# Side-chain edits in a minibinder against an HTH-like domain

The target is an HTH-like domain-containing protein from Pseudomonadota, possibly represented here by a single domain. Its binding site is mostly helical, combining nonpolar and charged side chains with a short loop. The binder has 94 residues and approaches through its second, third and fourth helices. All structures and reported effects on binding come from computation, not experiment.

Target sequence: MAITTTLASIGEALEKSPRNGYVAELHLQVIKHHNALQNVTGKEFCEGLGIGTSFGTEFAKMKKIAPRLIQAGLDVDKL

Starting binder: SIMRRLRRLARRIKRYLEGKESLSEEEVDAAFKELLTLLKNAKSADAQKKIALVYVAFFLFAGDFPEEDKREARRFIEDVLREVEEEERRERSQ

The predicted pose of the binder on its target:
């Protein structure tokens, strides 16, 4: 999946967040799409979504832990 | 139940994040392992999301991270605890 398509999907999920939990949903979306985001820098991600670059370190951290959560049974298709 | 176990663990992690409880390295490792066990046994997407958010919060705090990350970790755990407590009350009303 192209990075533009992935970022559009993430942006849509953030707009539809049912809990007014934008920040929590942002973390979950990076975990959901971690494979498609492997070659994306935190700067590219933040600029592409139009968010502050301070999330870049958390972006890297969420990509780091995503495989562990998925191996334990997190179903990314339901995120 | 899984949600009651998550509540107890999340409350302990919250006290740790607030500096009200110490956790040894072994206790930190055990807490991460228990979160993954709960995740494995969770049956719903909602349960999985709550467990994942507690894991994320704990990971953000347990590292050498900026204060902003620590505030977000506390918020994640507080939100999860509020939701779990509400669900427990509804279940008791059935």
């Amino acid at each position: 999946m192209a990075i533009t398509t992935t970022l559009a999907s993430i942006g849509e999920a953030l707009e539809k967040s049912p809990r007014n939990g934008y920040v929590a949903e942002l973390h979950l979306q990076v975990i959901k799409h971690h494979n498609a985001l492997q070659n994306v820098t935190g700067k590219e991600f933040c600029e592409g979504l139009g968010i502050g670059t301070s999330f870049g370190t958390e972006f890297a951290k969420m990509k780091k832990i995503a495989p562990r959560l998925i191996q334990a049974g997190l179903d990314v298709d339901k995120l | 139940s899984i949600m009651r176990r998550l509540r107890r663990l999340a409350r302990r992690i919250k006290r740790y994040l607030e500096g009200k409880e110490s956790l040894s390295e072994e206790e930190v490792d055990a807490a991460f392992k228990e979160l993954l066990t709960l995740l494995k046994n969770a049956k719903s997407a909602d349960a999985q999301k709550k467990i994942a958010l507690v894991y994320v919060a704990f990971f953000l705090f347990a590292g050498d991270f900026p204060e902003e990350d620590k505030r977000e970790a506390r918020r994640f755990i507080e939100d999860v605890l509020r939701e779990v407590e509400e669900e427990e009350r509804r279940e008791r009303s059935q």

Each mutant is made from and compared with the incumbent, the leading design at that point. Edited residues always belong to the binder, and the partners they touch belong to the target.

## Leu53Trp and Phe59Glu

Both positions lie in helix 3, where Leu53 rests against target Ala24 and Leu28, and Phe59 against Lys61 and Ile65. Predicted affinity is severely compromised. Trp53 keeps only Ala24, while Glu59 gives up Lys61 and forms a salt bridge with Arg68. The new charge pair apparently cannot offset the lost packing, though either edit could be responsible.

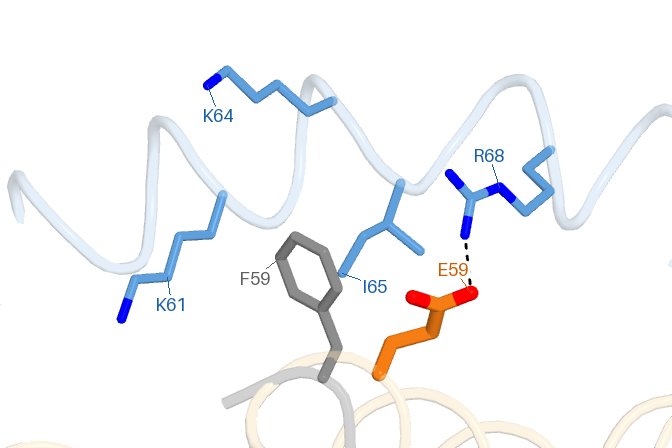
Phe59Glu near target Lys61, Lys64, Ile65 and Arg68, with the old side chain gray, the new one orange and target residues blue. The close-ups each come from a single predicted structure, whose polar contacts are dashed; the description keeps to bonds found in a majority of the models.

## Leu39Phe and Glu83Asp

Leu39, in helix 2, contacts target Leu69, Ala72 and Leu74; Glu83, in helix 4, has no persistent partner. Modelled against the target, the mutant shows a large loss in affinity. Phe39 shifts to Leu74, Asp75, Lys78 and Leu79, while Asp83 stays unengaged. Binder Gln48 loses its contact with target Leu74 and its hydrogen bonds to the Gly73 and Asp75 backbone, suggesting that the bulky ring disturbs the fit along this loop.

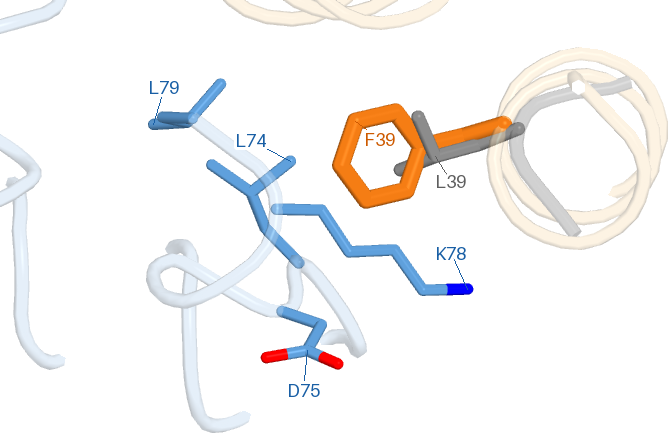
Leu39Phe with target Leu74, Asp75, Lys78 and Leu79, the old binder superimposed on the new pose.

## Leu53Met and Asp69Glu

Leu53 covers target Ala24 and Leu28, and Asp69, in helix 4, lies against the similarly charged Glu58. The mutant is predicted to engage the target far less strongly than the incumbent. Met53 keeps both partners and Glu69 forms a salt bridge with Lys61, so the contacts do not explain the loss.

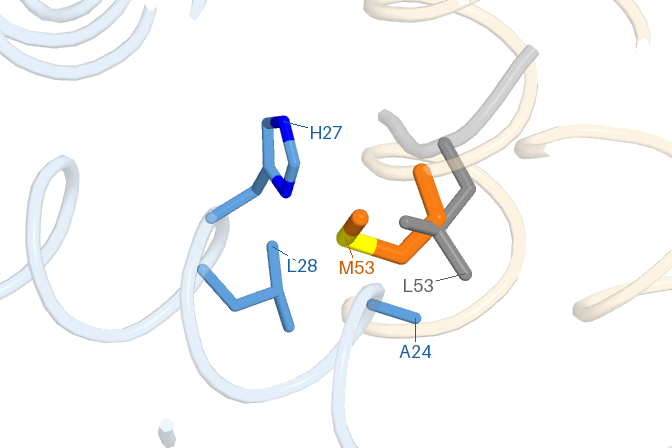
Leu53Met beside target Ala24, His27 and Leu28.

## Leu53Phe, Phe65Tyr and Phe76Ile

Alongside the change at Leu53, these edits replace Phe65, a loop residue touching target Lys61, and Phe76, which spans Val23, Ala24 and His27 from helix 4. Should all three be made, recognition is expected to deteriorate sharply. Phe53 retains Ala24 and Leu28, and Tyr65 adds a hydrogen bond to Lys61, but Ile76 only grazes Ala24. Lost coverage at position 76 is a plausible cause, although it is not isolated.

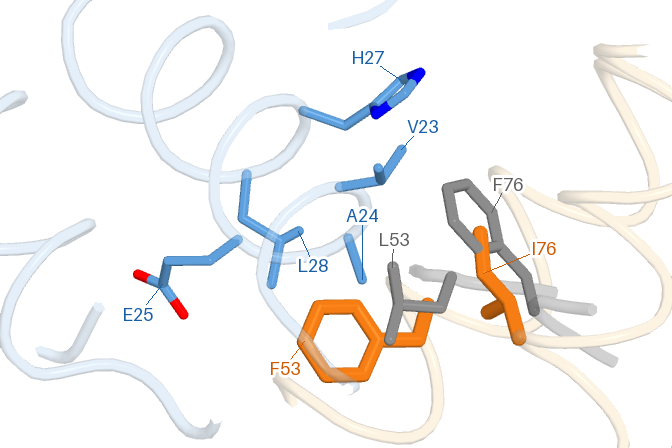
Leu53Phe and Phe76Ile with target Val23, Ala24, Glu25, His27 and Leu28.

## Asp69Glu

This edit alone lengthens the acidic side chain lying against target Glu58. Computed affinity increases, and the mutant becomes the incumbent. Glu69 still touches Glu58, so the contacts offer no clear reason, though a longer chain may position its charge more freely. The result points to Leu53Met as the likely liability in the earlier pairing.

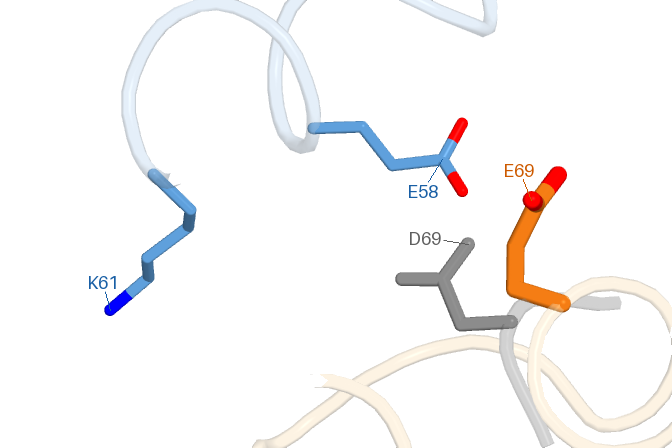
Asp69Glu near target Glu58 and Lys61.

## Leu39Met

Leu39 sits against target Leu69, Ala72 and Leu74. Predicted affinity is essentially unaltered, and the incumbent stays. Met39 keeps Ala72 and Leu74 but releases Leu69, and binder Phe65 loses a contact with target Thr57. A flexible nonpolar chain appears to be an adequate substitute here.

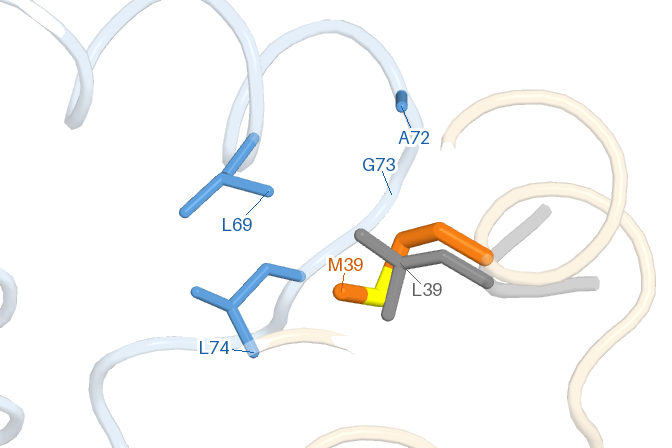
Leu39Met beside target Leu69, Ala72, Gly73 and Leu74.

## Leu53Arg, Phe59Arg and Glu69Asp

Arginines replace Leu53, on target Ala24 and Leu28, and Phe59, on Lys61 and Ile65, while Glu69, beside Glu58, reverts. The model gives a large loss in affinity. Arg53 holds only Leu28, Arg59 loses its packing and approaches the positive Arg68, and Asp69 disengages. Binder Tyr55 also loses its hydrogen bond to target Arg68. Repulsion and lost nonpolar contact probably both contribute.

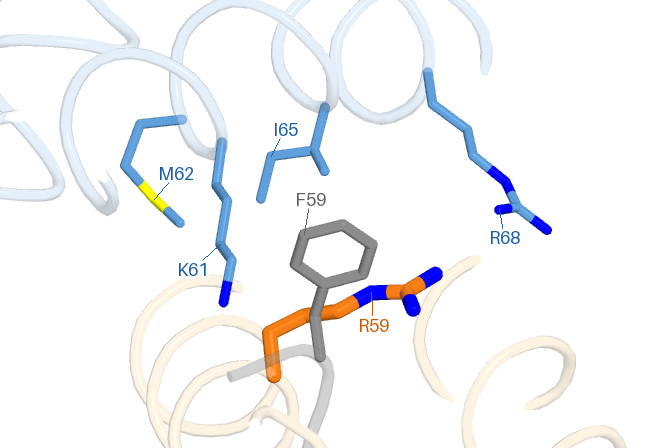
Phe59Arg with target Lys61, Met62, Ile65 and Arg68.

## Leu39Met, Lys49Arg and Asp79Gln

Leu39Met returns with edits to Lys49, which touches target Leu28 and Leu79 from helix 3, and Asp79, which brushes Asn20 from helix 4. The mutant is predicted to engage the target more strongly than the incumbent, and all three edits are carried forward. Arg49 keeps Leu28 and forms a salt bridge with Glu25, Gln79 skims Asn20 and Ala24, and Met39 behaves as before. Since Leu39Met alone is neutral, the gain probably involves the other edits, perhaps through the new charge pair.

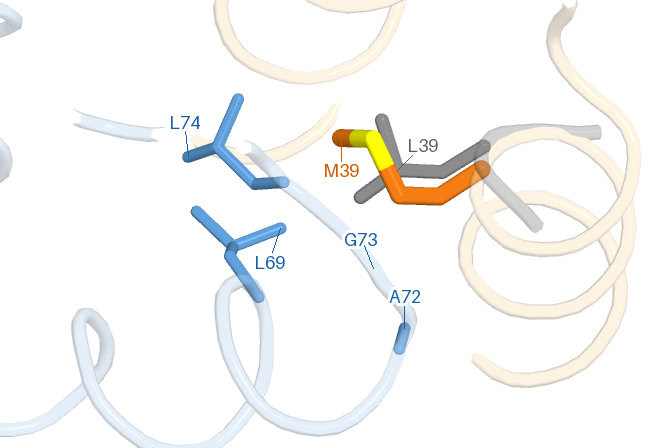
Leu39Met in this mutant, with target Leu69, Ala72, Gly73 and Leu74.

## Phe76Met and Gln79Ile

Phe76 covers target Val23, Ala24 and His27, whereas Gln79 only skims Asn20 and Ala24. Should both edits be made, recognition is expected to remain about the same, so neither is kept. Met76 retains Ala24 and His27, Ile79 brushes Asn20 and Gly21, and binder Leu60 gains target His27. Methionine seems long enough to do much of the ring's work.

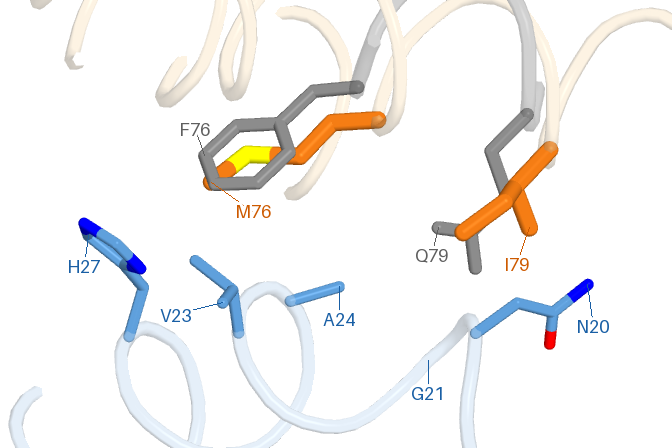
Phe76Met and Gln79Ile with target Asn20, Gly21, Val23, Ala24 and His27.

## Ala52Ile and Phe76Thr

Ala52, in helix 3, lightly touches target Leu28 and Leu69, while Phe76 spans Val23, Ala24 and His27. Computed affinity falls far below the incumbent's. Ile52 reaches Leu28, Leu69, Leu74 and Leu79, but Thr76 makes no lasting contact, and binder Tyr55 loses its hydrogen bond to target Arg68. Either the vacated patch or crowding around position 52 could outweigh the added packing.

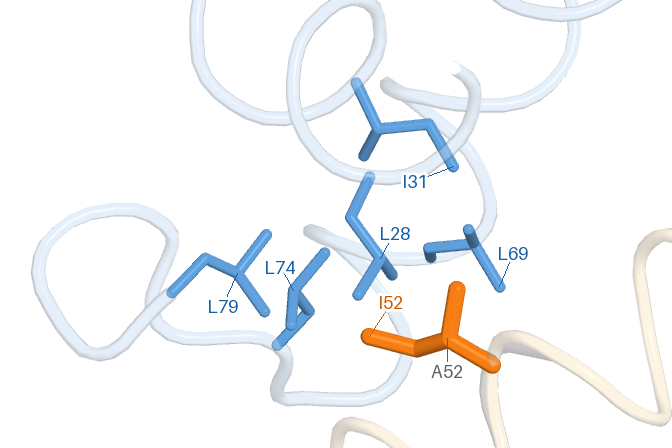
Ala52Ile among target Leu28, Ile31, Leu69, Leu74 and Leu79.

## Val56Ile and Phe65Ala

Val56, in helix 3, meets target His27 and Met62, and Phe65 touches Lys61. Predicted affinity is improved, and this mutant becomes the incumbent. Ile56 keeps both partners and adds Ile31. Ala65 leaves the interface, while binder Phe59 gains target Lys64. The extra methyl group at position 56 plausibly fills nonpolar space, but removing the loop's ring may also help.

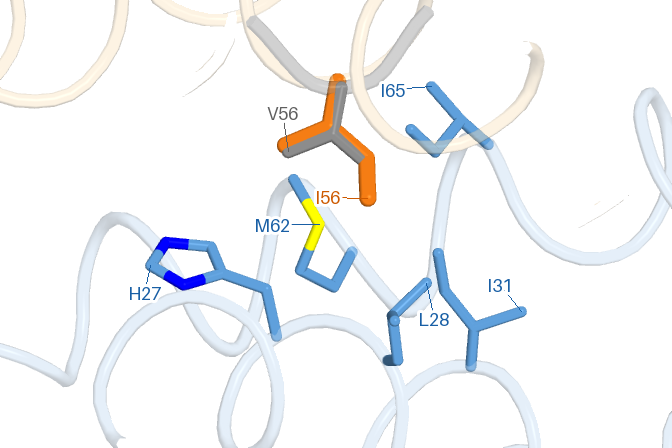
Val56Ile with target His27, Leu28, Ile31, Met62 and Ile65.

## Gln48His, Leu53Ile and Leu60Asn

All three positions are in helix 3. Gln48 touches target Leu74 and hydrogen-bonds to the Gly73 and Asp75 backbone, Leu53 covers Ala24 and Leu28, and Leu60 meets Met62. The modelled result is a large loss in affinity. His48 adds Lys78 but drops the Gly73 bond, Ile53 loses Ala24, and Asn60 makes only glancing contacts. Binder Phe59 and Glu69 also lose packing. New hydrogen bonds from binder Lys43 and Arg49 to target Lys78 and Leu79 apparently cannot compensate for the thinner nonpolar interface.

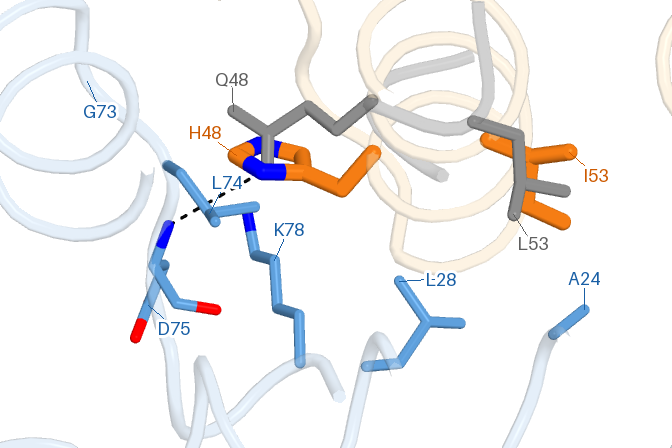
Gln48His and Leu53Ile with target Ala24, Leu28, Gly73, Leu74, Asp75 and Lys78.

## Phe59Tyr and Glu72Ser

Phe59 now lies across target Lys61, Lys64 and Ile65; Glu72, in helix 4, touches Val23 and sits near the negative Glu58. The mutant is predicted to engage the target about as strongly as the incumbent, which is retained. Tyr59 keeps Lys61 and Ile65, suggesting that either ring serves. Ser72 barely reaches the target, while binder Glu68 gains a hydrogen bond to target Ser54 and approaches Glu58.

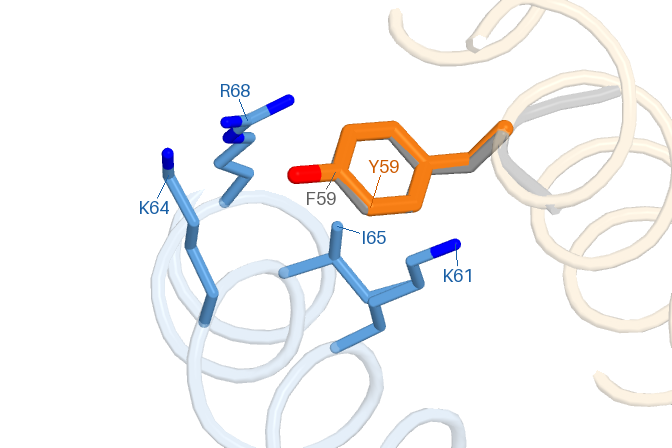
Phe59Tyr beside target Lys61, Lys64, Ile65 and Arg68.

## Glu72Ser

Glu72, beside target Val23 and Glu58, is now replaced on its own. Should this edit be made, recognition is expected to continue largely unaltered, and it is not adopted. Ser72 skims Val23, His27 and Glu58, and binder Glu68 again bonds to target Ser54 near Glu58. One repulsion may simply replace another. The result also implies that Phe59Tyr is roughly neutral.

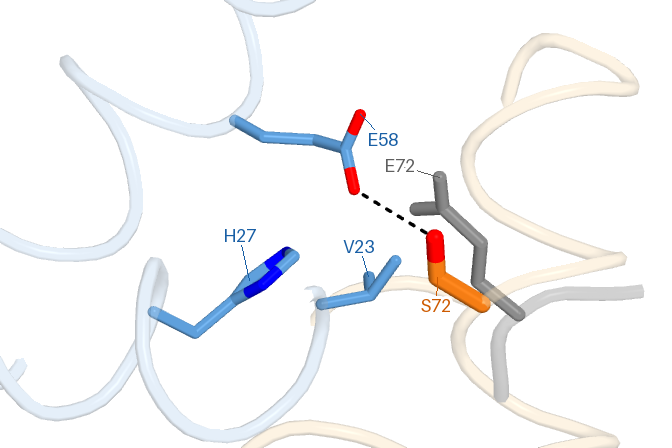
Glu72Ser near target Val23, His27 and Glu58.

## Arg49Lys, Ile56Val and Glu69Asp

These edits restore three starting residues. Arg49 pairs with target Glu25, Ile56 meets His27, Ile31 and Met62, and Glu69 touches Glu58 while now forming a salt bridge with Lys61. Computed affinity decreases relative to the incumbent. Lys49 and Asp69 preserve the salt bridges, but Val56 loses Ile31 and Asp69 no longer rests on Glu58. Although binder Met39 gains target Gly73, reduced packing seems a likelier cause than charge pairing.

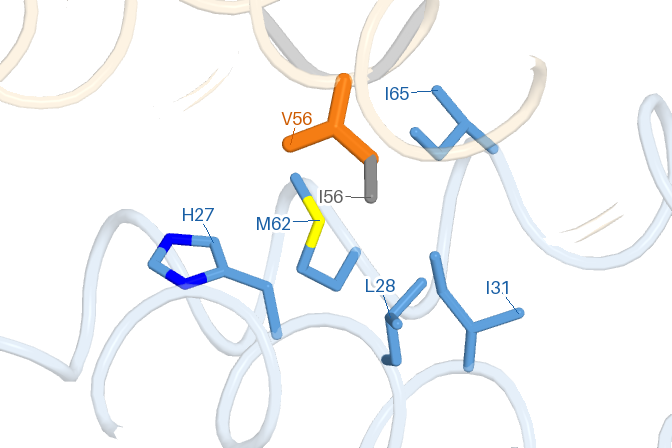
Ile56Val with target His27, Leu28, Ile31, Met62 and Ile65.

## Leu53Ile and Phe59Ala

Leu53 contacts target Ala24 and Leu28, and Phe59 contacts Lys61, Lys64 and Ile65. Predicted affinity is compromised. Ile53 keeps only Leu28, Ala59 keeps only Ile65, and binder Tyr55 loses its hydrogen bond to target Arg68. Both replacements cover less of the target, so they may share the cost.

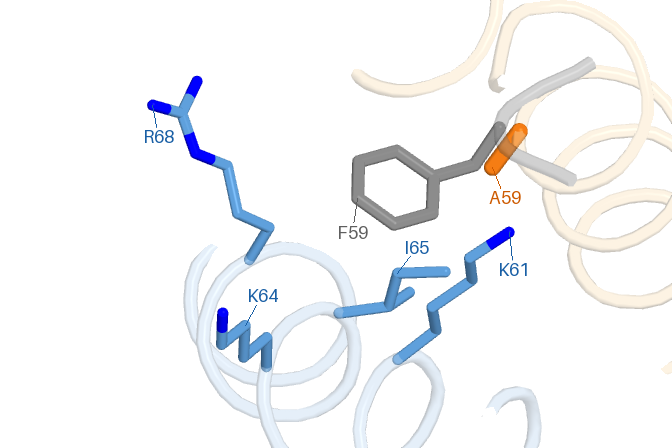
Phe59Ala with target Lys61, Lys64, Ile65 and Arg68.

## Met39Lys and Arg49Val

Met39 rests on target Ala72 and Leu74, while Arg49 touches Leu28 and pairs with Glu25. The model returns a large loss in affinity. It cannot place the mutant reliably on the target, so new contacts are unknown. Putting a charge against a nonpolar patch and removing a salt bridge are both plausible causes.

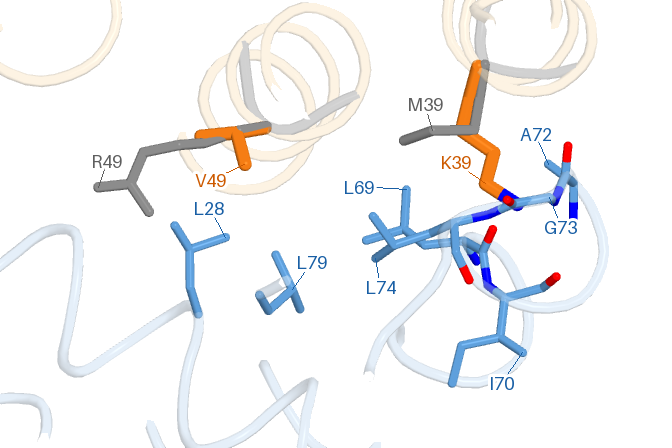
Met39Lys and Arg49Val superimposed on the earlier design's pose, with target Leu28, Leu69, Ile70, Ala72, Gly73, Leu74 and Leu79.

## The resulting design and the target's preferences

The best design overall carries Leu39Met, Lys49Arg, Val56Ile, Phe65Ala, Asp69Glu and Asp79Gln. It is predicted to bind far better than the starting binder, with a confidently modelled interface.

Final binder: SIMRRLRRLARRIKRYLEGKESLSEEEVDAAFKELLTLMKNAKSADAQRKIALVYIAFFLFAGDAPEEEKREARRFIEQVLREVEEEERRERSQ

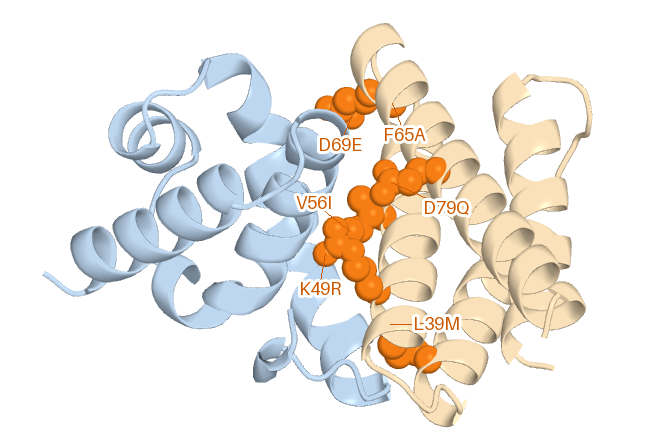
The final complex, with the target pale blue, the binder pale orange and side chains that differ from the start as orange spheres.

The predictions favor a closely fitted nonpolar face on binder helix 3: leucine at 53 over target Ala24 and Leu28, isoleucine at 56 reaching Ile31, phenylalanine or tyrosine at 59 across Lys61 and Ile65, and leucine at 60 against Met62. On the flanks, they favor leucine or methionine at 39 against target Ala72 and Leu74, and phenylalanine or methionine at 76 over Ala24 and His27.

The favored polar arrangement has binder Gln48 bonded to the target loop's backbone, Tyr55 to Arg68, Arg49 paired with Glu25, and Glu69 with Lys61. Binder positions 65, 72 and 79 appear more permissive.

The predictions argue against replacing Leu53, putting a charge or alanine at 59, shortening 76 to isoleucine or threonine, and placing a ring or charge at 39. These cautions come from combined edits, so individual blame remains uncertain. Across the series, new salt bridges and hydrogen bonds do not rescue predicted affinity when the central nonpolar packing is lost.